A binder for this ester cyclase from a Chloroflexota bacterium had to grip a site made mostly of loops and rich in proline, methionine and other nonpolar residues. Such a surface offers few charged partners and no regular framework, leaving hydrophobic side chains and exposed backbone as the main handles.

The target sequence, possibly one domain of the protein, was: MGTPREVFDRGHDLFNRHDVDGLMDLYADNAELKGPGGMTFKGKDAIAQFARGWIQGFPDCLTTSTNVIEAGSTIVEEGVFTGTHTGVFPTPMGDIPPTGKRVEGEYVDVYDIRDGKVVSDRLTFDRMQLMEQLGLVPQPAGAA

The starting design, a 64-residue minibinder, was: MTKEEMVEVAKELIRRFGINKELIPPAKGATEDEAAERWYEFLFWLNGGDDDALEATLERARAQ

All structures and outcomes were computed, and none was tested by experiment. Each design carried a single edit to the reference, meaning the best design up to that point.

The first design carried N47→G in the binder's second helix, where the asparagine had only grazed target M128. Against the reference, the edit was predicted to leave a poorer binder. No reliable pose emerged. So faint a contact hardly explained this, though glycine may have loosened the helix.

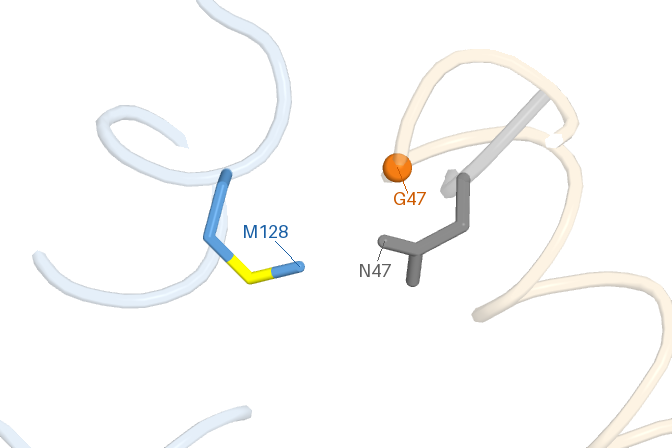
N47→G beside target M128, with the old side chain in gray, the new one in orange and the target in blue. These views use one predicted model apiece and draw its polar contacts as dashes; a bond that most other predictions lack is treated as absent in the text.

Q64→R altered the binder's last residue, which had rested on target P140 and hydrogen-bonded to the backbone of A141. With this edit, recognition of the target was expected to deteriorate. The variant could not be placed with confidence; the longer, charged arginine perhaps could not reproduce the amide's fit against the backbone.

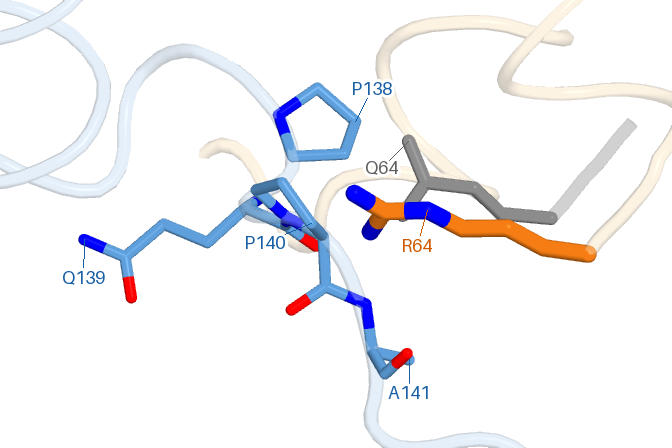
Q64→R, superposed on the earlier pose, with target P138, Q139, P140 and A141.

In the second helix, F42→V replaced a ring that lay against target M93, M131 and L136. In this variant the modelled association was weaker than in the reference. No dependable pose was found, probably because valine was too short to bridge these nonpolar side chains.

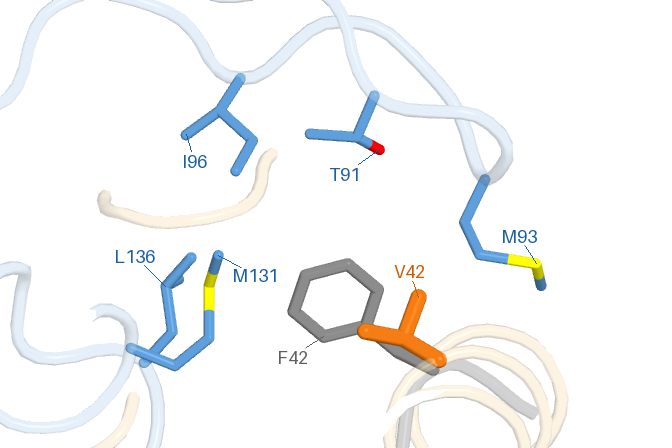
F42→V, superposed on the earlier pose, with target T91, M93, I96, M131 and L136.

I19→L changed a binder loop residue in contact with target L136 and P138. In our calculations, the edit was predicted to weaken binding. The pose became uncertain. Since the two side chains are isomers, the position of the branch seemed to matter.

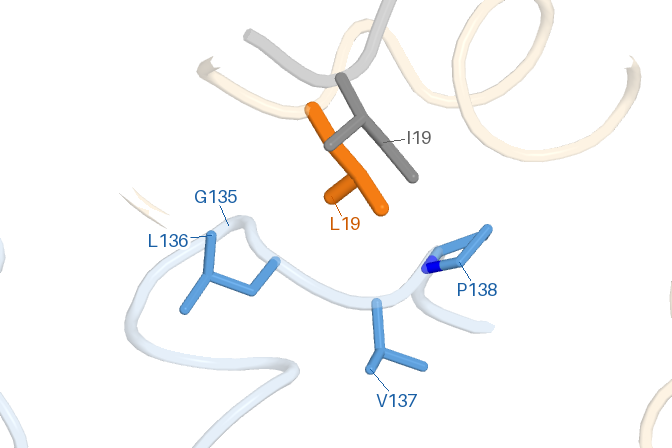
I19→L, superposed on the earlier pose, with target G135, L136, V137 and P138.

F17→V, in the first helix, removed a ring that had leaned on target P138. Taken alone, this variant was expected to bind less tightly than the reference. It had no convincing pose. Aromatic faces stack well on proline rings, an interaction that valine could not supply.

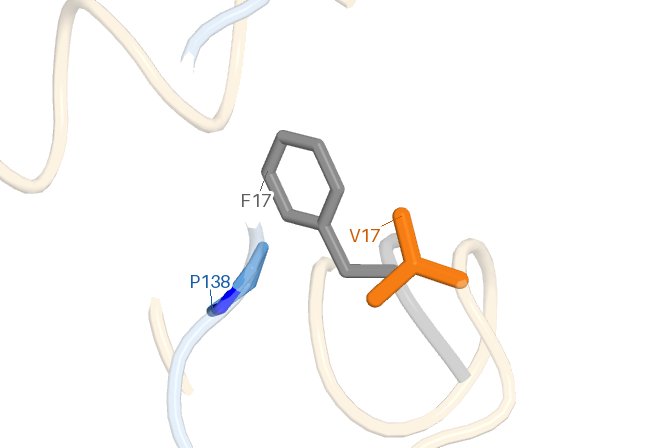
F17→V beside target P138.

I19→E returned to the isoleucine that touched target L136 and P138. Owing to this edit, the predicted interaction was undermined. Again no pose could be trusted. A carboxylate would be costly to bury here, and together with the leucine result this suggested a need for both nonpolar character and a particular shape.

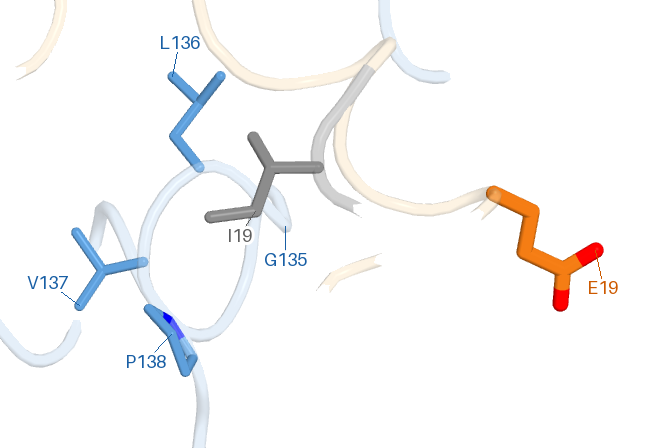
I19→E, superposed on the earlier pose, with target G135, L136, V137 and P138.

A27→G trimmed a binder loop residue that had no lasting contact with the target. Against the reference, predicted binding was about the same. The glycine made no steady contact either, while binder L23 lost target P97 and binder P25 lost target I96, apparently at little cost. The starting design remained the reference.

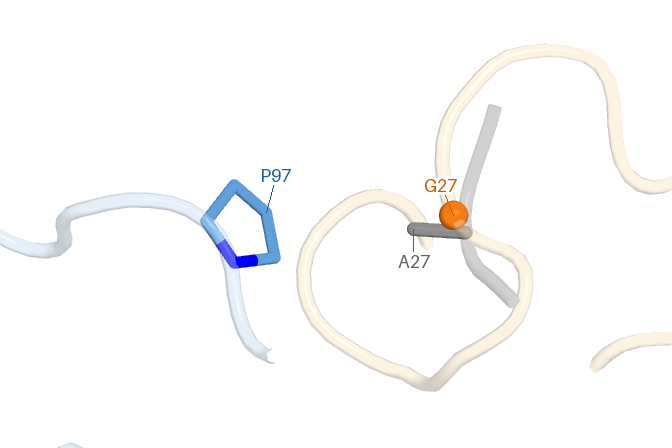
A27→G near target P97.

F44→R exchanged a second-helix residue that likewise had no lasting contact. With this edit, recognition was expected to improve. The arginine also stayed clear of the target, but binder P25 gained contact with target M93, and binder Q64 now packed against target A141. The benefit was presumably indirect, perhaps from a polar side chain better suited to solvent. This design became the reference.

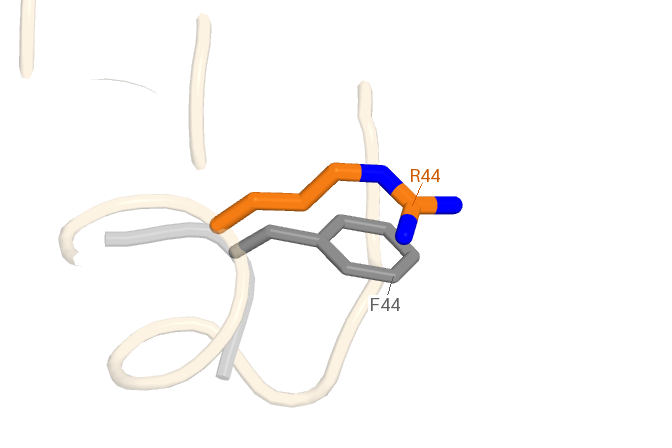
F44→R, with no target residue close enough to be drawn.

P26→K replaced a binder loop proline that had just brushed target M93. In this variant the modelled association was far stronger than in the reference. The lysine lay against target M93 and G94 without forming a salt bridge. Its long methylene chain probably covered surface that proline could not reach, and the freed backbone may have helped. The edit was carried forward alongside F44→R.

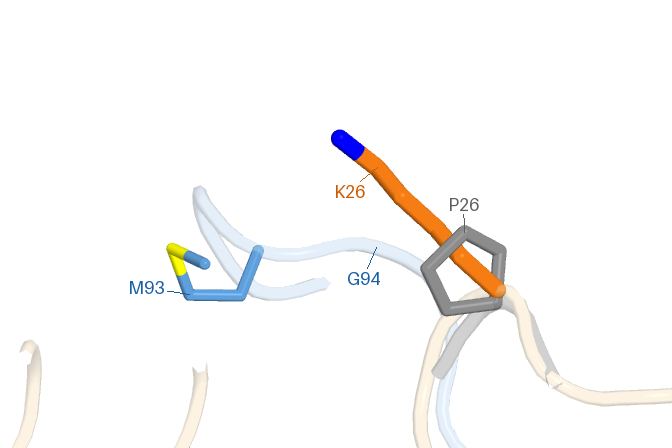
P26→K beside target M93 and G94.

L46→R altered a second-helix leucine that nestled against target R127, M128 and M131 and hydrogen-bonded to R127 through its backbone. In our calculations, the edit was predicted to weaken binding greatly. No reliable pose remained, plausibly because a positive charge had been placed between methionines and beside another arginine.

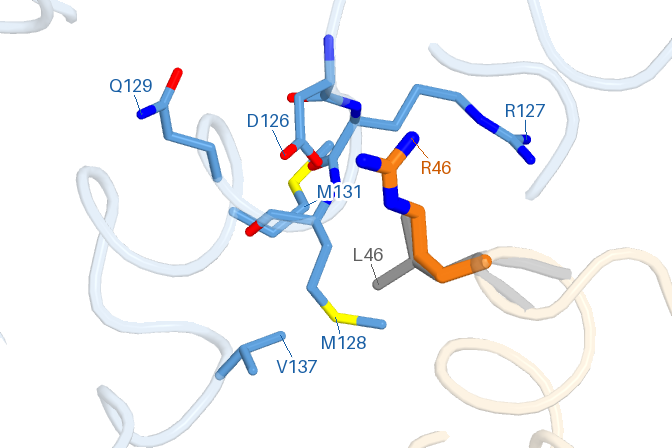
L46→R, superposed on the earlier pose, with target D126, R127, M128, Q129, M131 and V137.

P25→L changed the binder loop proline that sat on target G94 and I96. Taken alone, this variant was expected to bind much less tightly than the reference. Its placement was uncertain. Leucine was amply nonpolar, so the loss of the ring's shape or rigidity was the likelier cause.

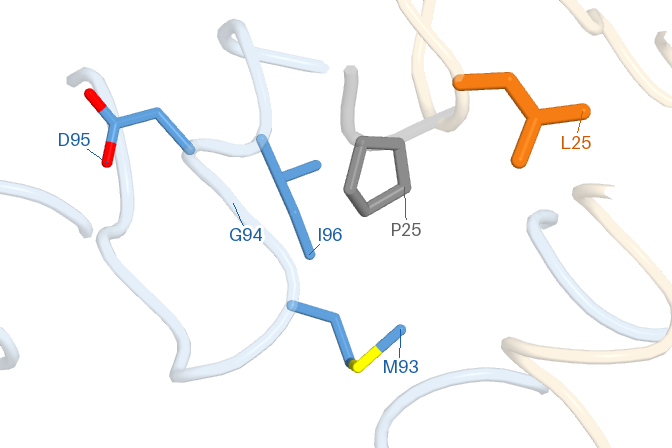
P25→L beside target M93, G94, D95 and I96.

L23→W enlarged a binder loop residue that touched target P97 and T99. Under this edit, the predicted interaction was essentially undisturbed. The tryptophan kept target T99 and traded P97 for K101, suggesting an open edge with room for bulk but no reward for it. The reference kept its leucine.

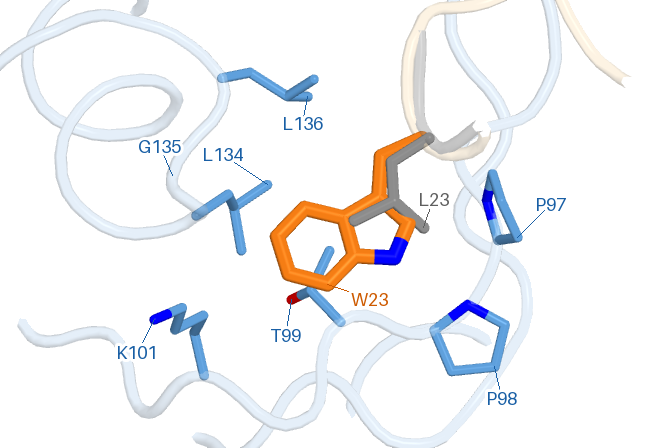
L23→W with target P97, P98, T99, K101, L134, G135 and L136.

P25→A put a small side chain in place of the proline lying on target G94 and I96. Against the reference, the edit was predicted to leave a far poorer binder. No credible pose was obtained. As larger and smaller replacements had fared alike, proline probably served by holding the loop in shape while fitting closely against the target.

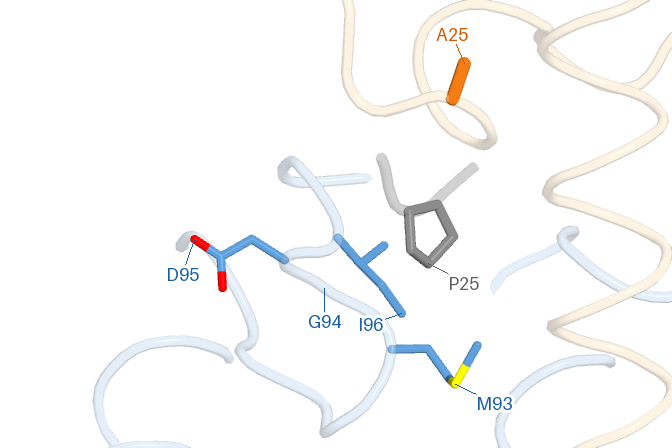
P25→A, superposed on the earlier pose, with target M93, G94, D95 and I96.

Y40→L replaced a second-helix tyrosine that had no steady contact with the target. With this edit, recognition was expected to improve. The leucine made none either, but A61 in the binder's third helix came to rest on target P138. A subtle repacking of the helices may have been responsible, although the contacts did not establish this. The edit joined the reference.

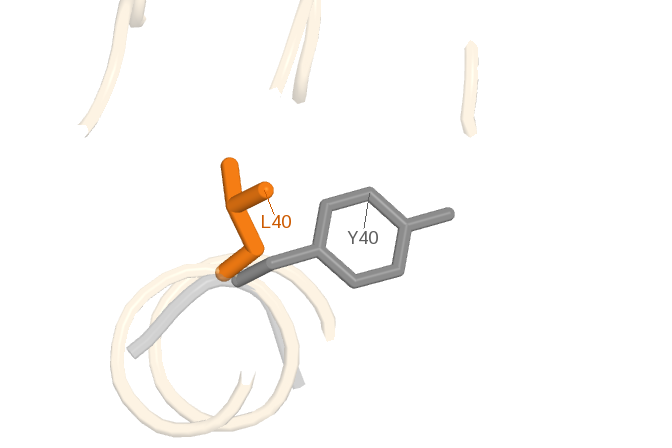
Y40→L, with no target residue close enough to be drawn.

W39→L changed the neighbouring tryptophan, which had hydrogen-bonded to the backbone of target L136 and packed against P138. In this variant the modelled association was far weaker than in the reference. The leucine scarcely reached target L136, and binder I19 lost its own contact with that residue. Leucine has neither the indole NH nor the broad aromatic face, and both probably mattered.

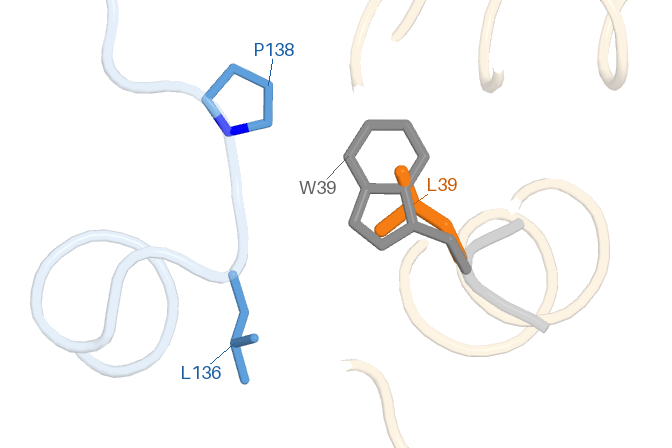
W39→L beside target L136 and P138.

L46→I shifted the branch of the leucine that lay against target R127, M128 and M131. In our calculations, the edit was predicted to weaken binding sharply. Yet the isoleucine touched the same residues and added a backbone hydrogen bond to target R127, so the contacts did not explain the loss. A β-branched side chain may have suited the helix or the local packing less well.

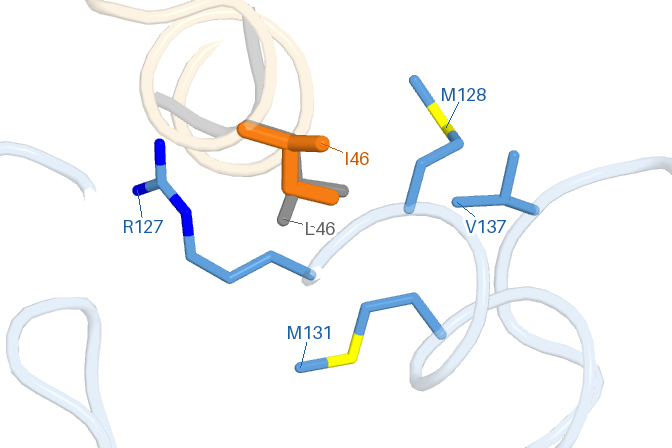
L46→I with target R127, M128, M131 and V137.

L46→D placed an acid in that same position against target R127, M128 and M131. Taken alone, this variant was expected to bind much less tightly than the reference. The aspartate formed a salt bridge and a backbone hydrogen bond with target R127 and still touched M128, but it lost M131, and binder F42 lost target M93. The ion pair apparently could not repay the nonpolar packing. All the replacements tried here pointed to a need for leucine's shape as well as its hydrophobicity.

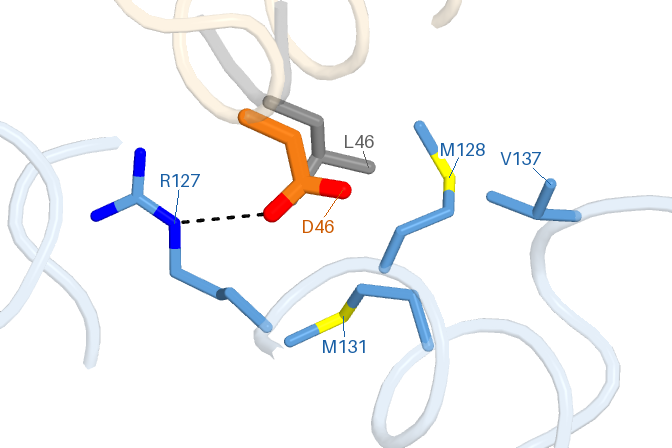
L46→D with target R127, M128, M131 and V137.

L23→Y introduced a phenol where the binder's leucine met target P97 and T99. Under this edit, the predicted interaction was little changed. The tyrosine kept the same partners, consistent with a tolerant position at the rim, and the edit was not retained.

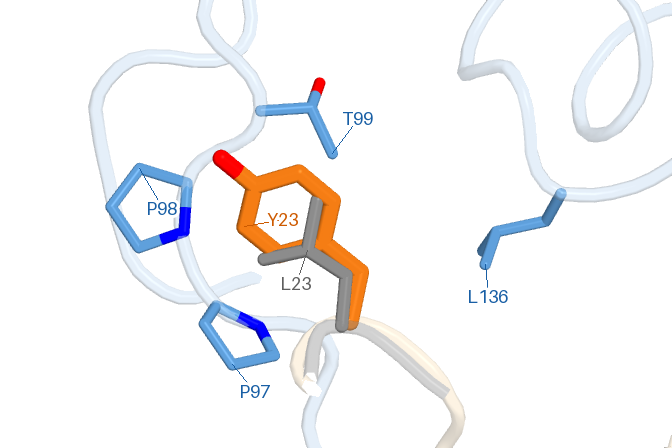
L23→Y with target P97, P98, T99 and L136.

The best design overall was therefore P26→K/Y40→L/F44→R, which had a confidently modelled interface and was predicted to bind far better than the starting design.

Its sequence was: MTKEEMVEVAKELIRRFGINKELIPKAKGATEDEAAERWLEFLRWLNGGDDDALEATLERARAQ

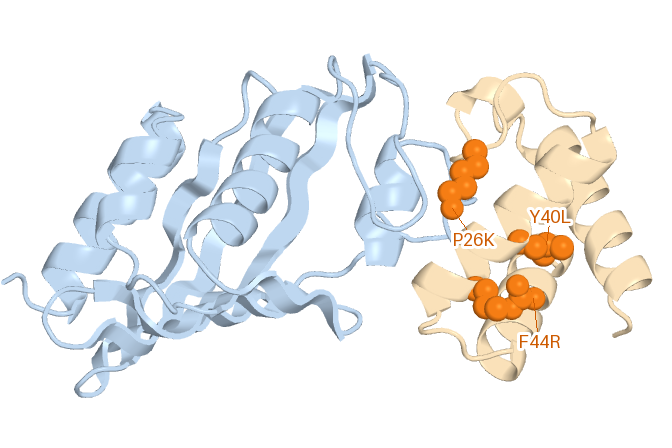
The final complex, with the target in pale blue, the binder in pale orange and the side chains that differ from the start as orange spheres.

The predictions favored a binder that covered the target's methionines and prolines with closely fitted side chains. Around target M93, M128, M131 and L136, this meant a large aromatic residue at binder position 42 and leucine at 46. Binder W45 also lay on target P92, M93 and R127, but was never varied. Along target L136 to A141, the preferred binder residues were an aromatic ring at 17, isoleucine at 19, tryptophan at 39 for its packing and backbone hydrogen bond, and glutamine at 64. The target loop from M93 to I96 was best met by proline at binder position 25 and a long, flexible lysine at 26. Binder position 23 tolerated aromatic bulk, while leucine at 40 and arginine at 44 helped without steady contact of their own.

The same predictions disfavored shrinking the aromatic residues at the interface, replacing binder P25, introducing glycine at 47, and placing charge at 19 or 46, even where a salt bridge could form. At those last two positions, merely exchanging leucine and isoleucine was enough to lower the predicted binding.